# Side-chain changes in an antibody Fv against a Microbacteriaceae DNA-binding protein

## The starting design

The starting design was an antibody Fv, made of heavy-chain (HC) and light-chain (LC) variable domains, placed against a DNA-binding protein from Microbacteriaceae. All structures, and all gains, losses and ties reported here, were computed rather than measured.

Target sequence: MPEPVDFGAEVAAVVRAIPPAHVMTYGDVAAVLGSRASRAVGKVMAHEGSDLPWWRVVRSGGLPPVHHEARALEQYRVEGTPLRWSRDGASWRLDMRRARWSPSGDGWTDDGPPDEPDEPDGLGG

Starting design: VH: EVQLVESGGGLVQPGGSLRLSCAASGFTFSSYDMSWVRQAPGKGLEWVASIDTEDGSTDYADSVKGRFTISADTSKNTAYLQMNSLRAEDTAVYYCARLADRTDAADLWGQGTLVTVSS VL: DIQMTQSPSSLSASVGDRVTITCRASQDVYKYLAWYQQKPGKAPKLLIYSATSLQSGVPSRFSGSGSGTDFTLTISSLQPEDFATYYCQQAFEYPFTFGQGTKVEIK

Backbone model:
Amino acid sequence: MPEPVDFGAEVAAVVRAIPPAHVMTYGDVAAVLGSRASRAVGKVMAHEGSDLPWWRVVRSGGLPPVHHEARALEQYRVEGTPLRWSRDGASWRLDMRRARWSPSGDGWTDDGPPDEPDEPDGLGG
Amino acid sequence: EVQLVESGGGLVQPGGSLRLSCAASGFTFSSYDMSWVRQAPGKGLEWVASIDTEDGSTDYADSVKGRFTISADTSKNTAYLQMNSLRAEDTAVYYCARLADRTDAADLWGQGTLVTVSS
Amino acid sequence: DIQMTQSPSSLSASVGDRVTITCRASQDVYKYLAWYQQKPGKAPKLLIYSATSLQSGVPSRFSGSGSGTDFTLTISSLQPEDFATYYCQQAFEYPFTFGQGTKVEIK
């Protein structure tokens, strides 16, 4: 009998291919696999992702993985991953214009949505 | 004892509003996502909305998007469904359900609360 | 959106019969497939999760098989309490759509 396709294995293959100093969103990973199932990607990363470069998979808007922000920041510093800091230096996120990666090699163009806001103003704690 | 108890259903006129509550007990509420599923009389099940109780992110069926809001209060172990601009086709039994952590299968259901939208 | 199509819409069977219900997804949902049982006036009850895994407390006469797009729920020996409506649901991507249901009735 042919073995069933394992979604976790497909996710892992995409995530392992992300180069240092680069990231993909959960939605980006799902899209490479032909799906809108960013939630299912998130579940795989949470439960099966400890052996993967998990810090390279981020939330929309350039936010690091929930509950692992400090550990992710250490990895971004080691790899030289581009970050955006708030004006007062109290908060940060990924600089998605520079850090976001596509396995197709087509490069991200002007038609990608910008990450907003560029700075935390009045919304964050 | 692990349970979900819905409340807040009733009769409402088209264009009206209702707020449904889903009180959870017997488990760690913040460890599970919550969902609302409805069933019109004599019809099948329709997923309505889900909320991640940890980060607050939500998803909605297209049929209710912009009119319904799911929310959760982890301090009260309660999920809510605010229903605005109600229509006759929203008439249904509304179930709240707990989604299993890895699978998103609904492994715990309340008994449902009836919402009737009629003149 | 992913459409879930159940077959048959209804069936008649006798106690002791082997019953199969099928569910087809319009696109790959891998193993993110659940089966529920619902009796009139009651909430649905989870039977099978992840396509093949039996939920705790569910009798072993229920089994699920399949992955990807084609799934089957089997009741190996139908019991009087199994006359109900059965639904499949994909839990891979929102909206988490249900099949239209299969009513199992006494012959």

Numbering is sequential along each chain and follows no antibody scheme. Binder residues are marked HC or LC, and unmarked residues belong to the target.

The Fv sat across a helix bearing R39, A40, K43 and H47. HC D33, HC D101 and HC D104 formed salt bridges with its basic side chains, while LC Y94 lay against R39 and HC R102 against H47. LC Y30, LC Y32 and LC F92 gathered around F7 on another helix. LC E93 and LC D1 paired with R36 in a loop, and HC E54 reached H67 in a separate loop.

## Trial 1: HC D104->R

HC D104, in CDR-H3, lay against R39 and formed a salt bridge with it. In our computational screen, HC D104->R was predicted to weaken binding greatly.

The variant could not be placed reliably on the target. Arginine probably turned an attraction into repulsion beside R39 and K43.

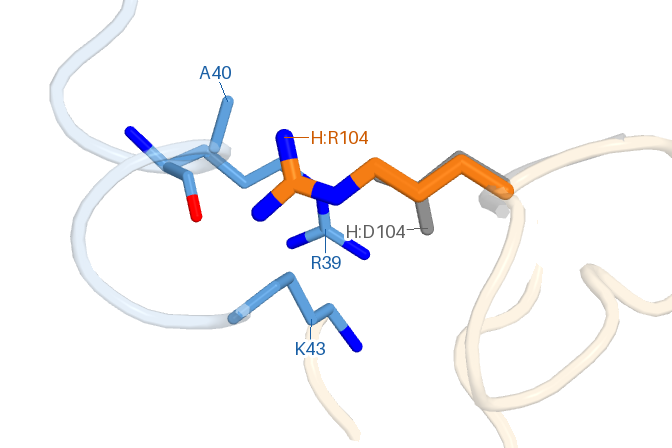
HC D104->R laid onto the earlier pose near R39, A40 and K43, with the old side chain gray, the new one orange and target residues blue. Each close-up shows one of several predicted models, with close polar atoms joined by dashes; a bond that most other predictions lack is treated as absent in the text.

## Trial 2: HC E54->R + HC D104->F

HC E54, in CDR-H2, touched H67 and hydrogen-bonded to it, while HC D104 paired with R39. When these changes were modeled, the complex was strongly destabilized.

No dependable pose emerged. Losing two acids, one of them to a base, plausibly suited this positive surface poorly, though neither change could be blamed alone.

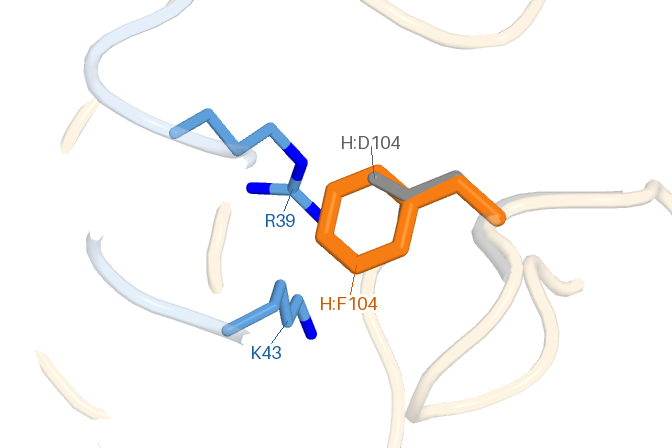
HC D104->F laid onto the earlier pose, with R39 and K43.

## Trial 3: HC D33->F + HC D104->E

HC D33, in CDR-H1, formed salt bridges with R39 and K43, and shared R39 with HC D104. The variant's predicted affinity was far lower than that of the best design so far.

Its position on the target was uncertain. Phenylalanine put a bulky, uncharged ring where a carboxylate had been. Glutamate kept its charge, but its extra length may also have mattered.

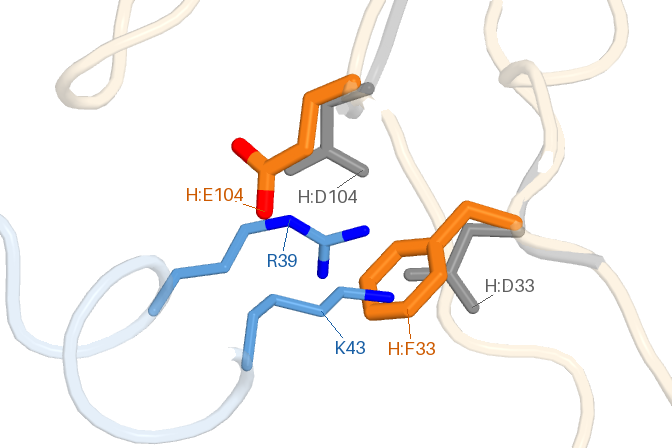
HC D33->F + HC D104->E laid onto the earlier pose, with R39 and K43.

## Trial 4: LC Y30->L + LC F92->S

LC Y30, in CDR-L1, touched V5, F7 and E10 and hydrogen-bonded to E10. LC F92, in CDR-L3, nestled against F7, S35, A37 and A40. The pair of changes was predicted to weaken binding sharply.

The model gave no trustworthy arrangement. Removing both rings likely stripped much of the hydrophobic cover from F7, along with the hydroxyl that met E10.

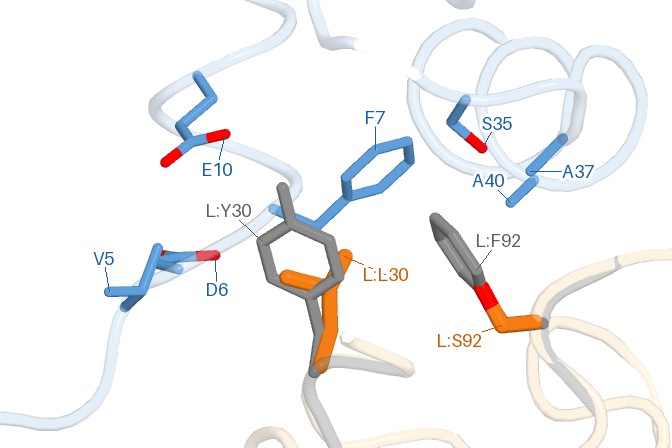
LC Y30->L + LC F92->S laid onto the earlier pose, with V5, D6, F7, E10, S35, A37 and A40.

## Trial 5: HC E54->I + LC Y30->G

HC E54 hydrogen-bonded to H67, and LC Y30 lay by F7 and bonded to E10. With both changes modeled, the complex was much less stable.

Again the pose was unresolved. Isoleucine has no side-chain group for hydrogen bonding and glycine has no side chain, so the binder may have lost its hold on two separate patches.

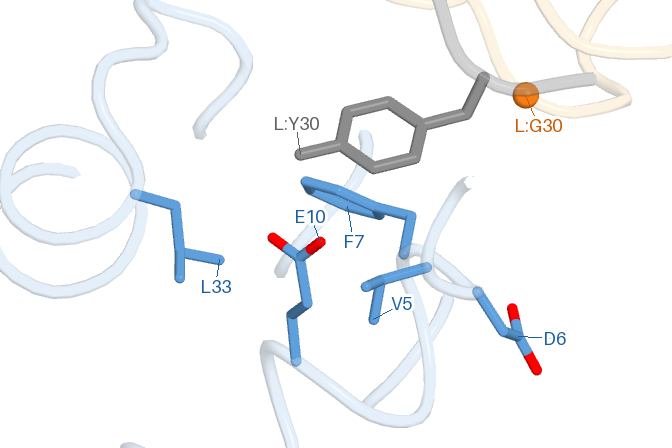
LC Y30->G, with V5, D6, F7, E10 and L33.

## Trial 6: HC S57->E + HC R102->K

HC S57, in CDR-H2, had no lasting target contact, and HC R102, in CDR-H3, rested on H47. Predicted affinity was higher for this variant, which became the best design so far. Both changes were carried forward.

HC K102 still rested on H47, and HC E57 made no consistent contact, so the contacts did not explain the gain. Added negative charge may have complemented the basic site from a distance, but the changes were not tested separately.

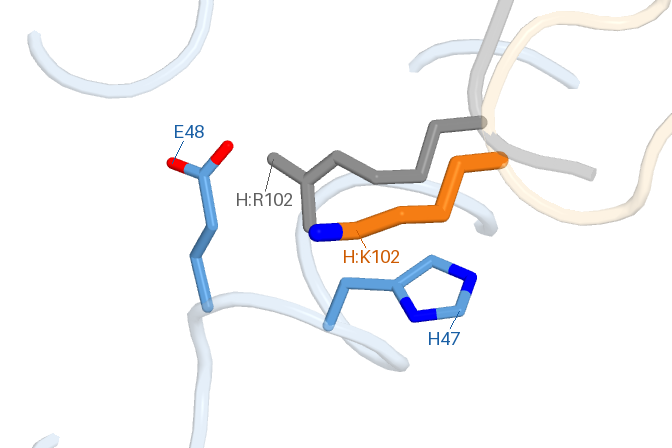
HC R102->K, with H47 and E48.

## Trial 7: LC Y30->H + LC Y94->I

LC Y30 now touched V5, D6 and F7 and kept its hydrogen bond to E10. LC Y94, in CDR-L3, lay against R39 and hydrogen-bonded to it. In our computational screen, these changes were predicted to weaken binding.

LC H30 touched only F7. LC I94 stayed against R39 without the hydrogen bond, and LC F96 gained contact there. The shorter reach of histidine, the loss of the ring beside R39, or both could have been responsible.

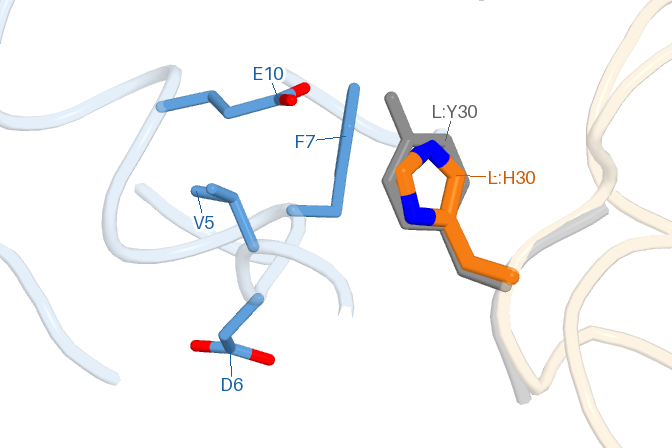
LC Y30->H, with V5, D6, F7 and E10.

## Trial 8: LC Y94->F

LC Y94 met R39 through both packing and a hydrogen bond. When LC Y94->F was modeled, the complex was stabilized, and the change was kept.

LC F94 remained against R39 with no hydrogen bond. This lone change indicated that the hydroxyl was dispensable. An aromatic face can interact favorably with arginine, and phenylalanine may have offered one without the cost of pulling a hydroxyl away from water.

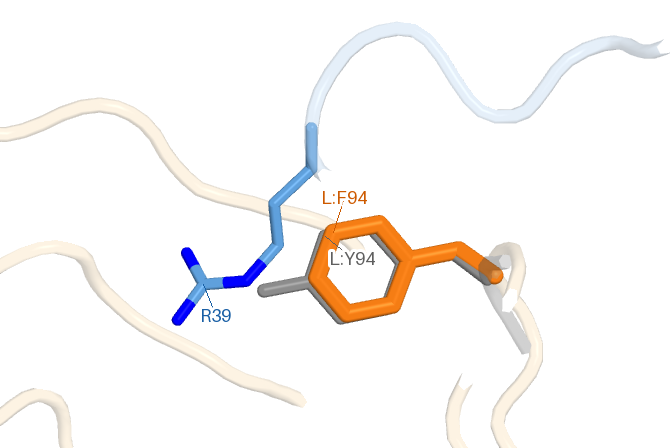
LC Y94->F, with R39.

## Trial 9: LC A91->N

LC A91, in CDR-L3, made no regular contact with the target. The variant's predicted affinity was similar to that of the best design so far, and the change was not kept.

LC N91 did not engage the target either, although LC Y32 picked up contact with A40. The position apparently had room for asparagine but offered it no target partner.

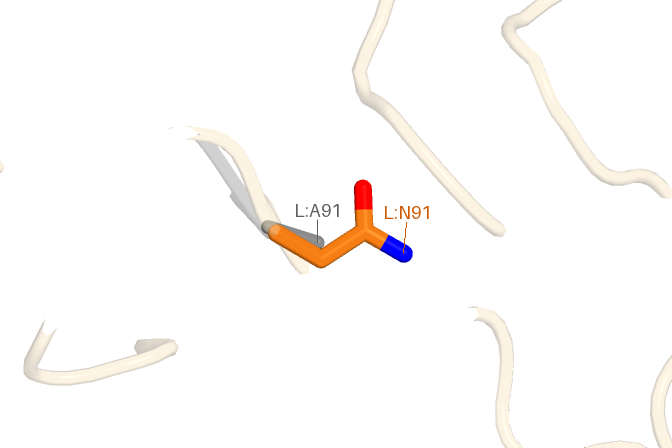
LC A91->N, with no target residue close enough to be drawn.

## Trial 10: HC D33->T + LC E93->D

HC D33 paired with R39 and K43. LC E93, in CDR-L3, touched R36 and A37, formed a salt bridge with R36, and hydrogen-bonded to S35 and the R36 backbone. Together, the changes were predicted to weaken binding.

The Fv adopted a different pose, in which HC T33 hydrogen-bonded to R39 and LC D93 touched only A40. Threonine could not replace the charge, and aspartate may have been too short to reproduce the glutamate's hold on the loop.

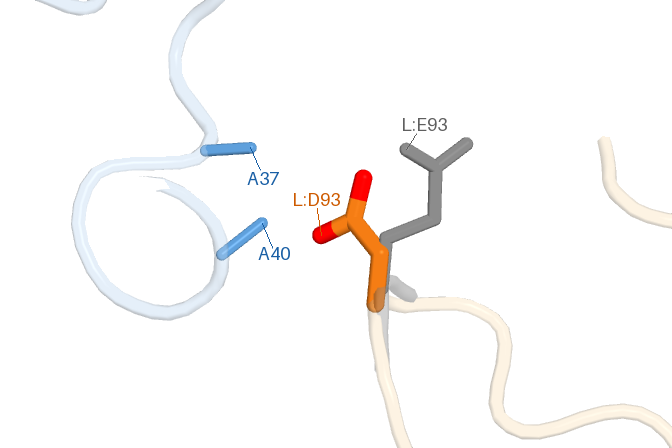
LC E93->D, with the old binder laid onto the new pose near A37 and A40.

## Trial 11: HC D33->G + LC F94->T

HC D33 bridged R39 and K43, and LC F94 lay against R39. Modeling the two changes destabilized the complex severely.

The pose shifted, neither new residue kept a stable contact, and HC D104 no longer packed against R39. Taking away both a countercharge and a ring probably left that arginine poorly supported.

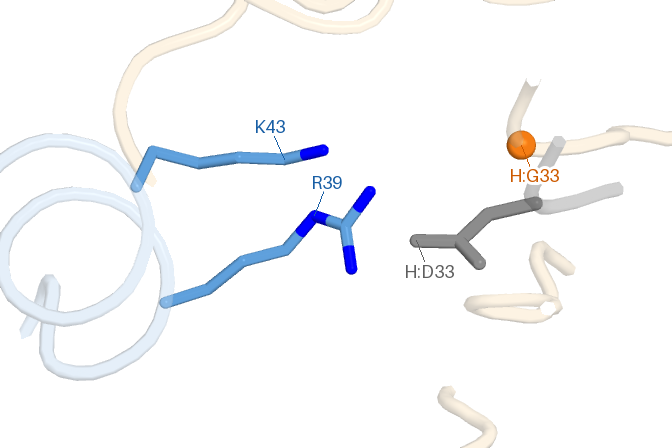
HC D33->G, with R39 and K43.

## Trial 12: HC D33->M + LC Y30->I

HC D33 held its salt bridges to R39 and K43, while LC Y30 touched F7 and E10 and hydrogen-bonded to E10. Predicted affinity fell far below that of the best design so far.

In the new pose, HC M33 lay against R39 and LC I30 had moved to V44 and H47. Both found surfaces to touch, but nonpolar contact apparently did not make up for the lost polar pairings.

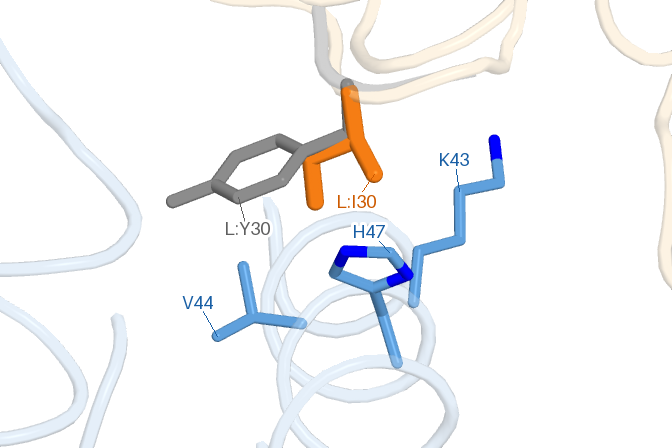
LC Y30->I, with the old binder laid onto the new pose near K43, V44 and H47.

## Trial 13: LC Y32->F + LC E93->Y

LC Y32, in CDR-L1, touched F7, and LC E93 engaged S35, R36 and A37. In our computational screen, this combination was predicted to weaken binding greatly.

The Fv sat differently, with LC F32 against K43. LC Y93 touched F7, A37 and A40 and hydrogen-bonded to S35, but made no contact with R36. Loss of that salt bridge was a plausible cause, though the missing hydroxyl at LC position 32 could have contributed.

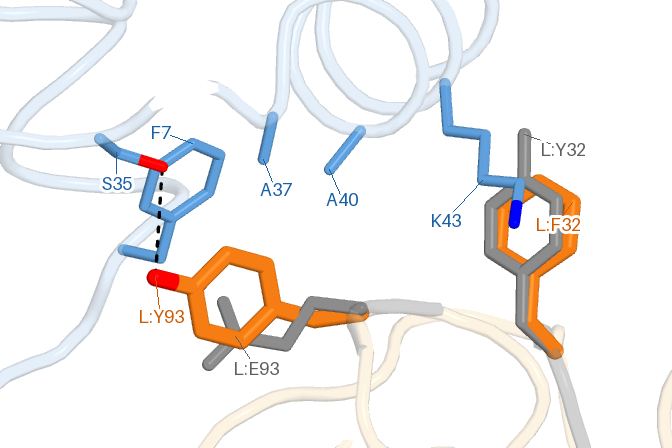
LC Y32->F + LC E93->Y, with the old binder laid onto the new pose near F7, S35, A37, A40 and K43.

## Trial 14: HC L99->S + LC F94->I

HC L99, in CDR-H3, only grazed R39, whereas LC F94 sat against it. When these changes were modeled, the complex was destabilized.

HC S99 had no persistent contact, LC I94 merely brushed R36 and R39, and HC D104 lost its packing against R39. A new salt bridge from HC D59 to R39 and packing of HC D101 against K43 did not compensate. As in trials 7 and 11, the result was consistent with a preference for a ring at LC position 94, though each involved a second change.

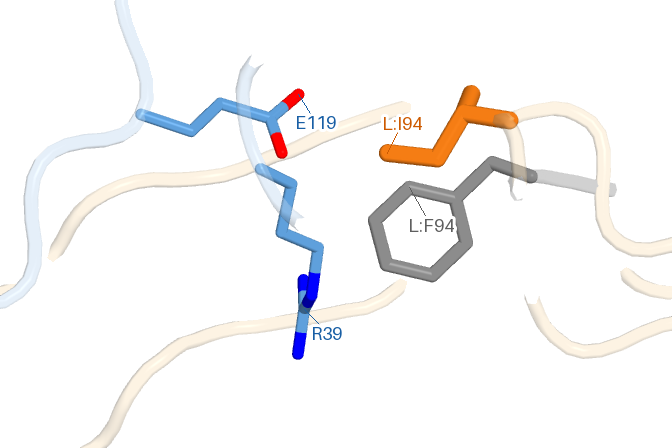
LC F94->I, with R39 and E119.

## Trial 15: HC L99->R + HC K102->P

HC L99 made slight contact with R39, and HC K102 rested on H47. The variant's predicted affinity was lower than that of the best design so far.

HC R99 made no lasting contact, while HC P102 touched K43 and H47. HC D101 lost its backbone hydrogen bond with K43, and HC D104 its packing against R39. Proline may have reshaped CDR-H3, and arginine may have been unwelcome near the basic helix.

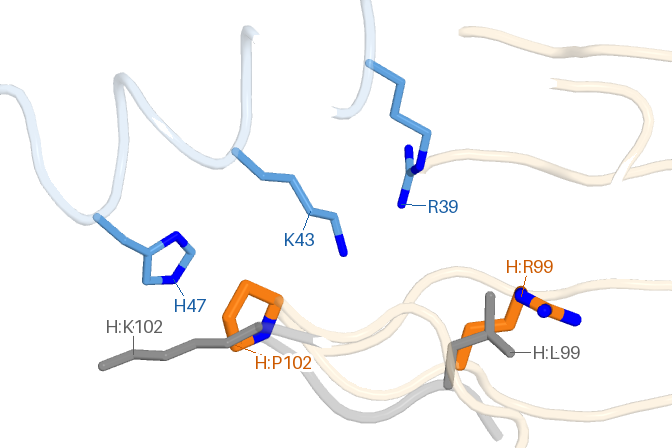
HC L99->R + HC K102->P, with R39, K43 and H47.

## Trial 16: HC T53->L + LC Y32->W

HC T53, in CDR-H2, had no regular target contact, and LC Y32 touched F7. The changes were predicted to strengthen binding, and both were kept.

HC L53 also stayed clear of the target, while LC W32 reached F7, A40 and K43. The larger indole ring probably filled more of the space between the two helices. That offered the more visible explanation, but an indirect effect of the leucine could not be excluded.

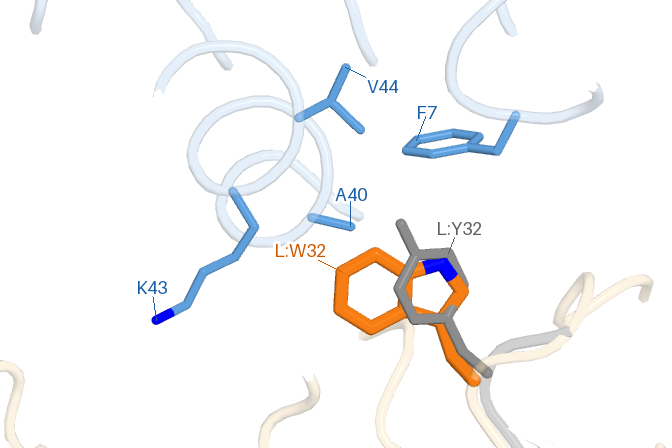
LC Y32->W, with F7, A40, K43 and V44.

## The resulting design

The best design overall came from trial 16 and carried HC T53->L + HC S57->E + HC R102->K + LC Y32->W + LC Y94->F. It was predicted to bind far better than the starting design, with moderate confidence in the modeled interface.

Final design: VH: EVQLVESGGGLVQPGGSLRLSCAASGFTFSSYDMSWVRQAPGKGLEWVASIDLEDGETDYADSVKGRFTISADTSKNTAYLQMNSLRAEDTAVYYCARLADKTDAADLWGQGTLVTVSS VL: DIQMTQSPSSLSASVGDRVTITCRASQDVYKWLAWYQQKPGKAPKLLIYSATSLQSGVPSRFSGSGSGTDFTLTISSLQPEDFATYYCQQAFEFPFTFGQGTKVEIK

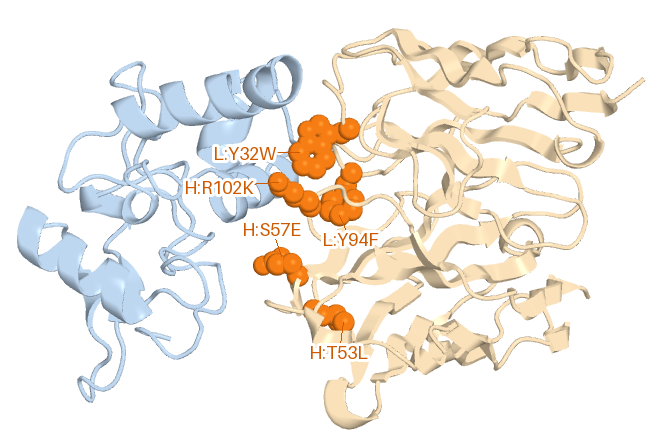
The whole final complex, with the target pale blue, the binder pale orange and side chains that differ from the start as orange spheres.

## What this target wants from a binder

The predictions favored acids around R39 and K43. In the final model, HC D33 and HC D104 paired with both, HC D52 with R39 and HC D101 with K43. Glutamate was favored at LC position 93 for the S35 to A37 loop, where LC D1 also paired with R36. At the edges, HC E54 met V66 and H67, and HC K102 rested on H47.

They also favored aromatic rings: LC Y30 against F7 with a hydrogen bond to E10, LC F92 over F7, A37 and A40, LC W32 spanning the helices, and LC F94 against R39. Among these, only the preference for phenylalanine over tyrosine at LC position 94 came from an isolated change.

The clearest thing to avoid was a positive charge at HC position 104. Paired changes also argued against neutralizing HC D33, replacing HC E54, shortening or neutralizing LC E93, swapping the interface rings for small or aliphatic side chains, and combining arginine and proline at HC positions 99 and 102. Overall, the predictions favored keeping the salt bridges intact and refining the aromatic packing beside them.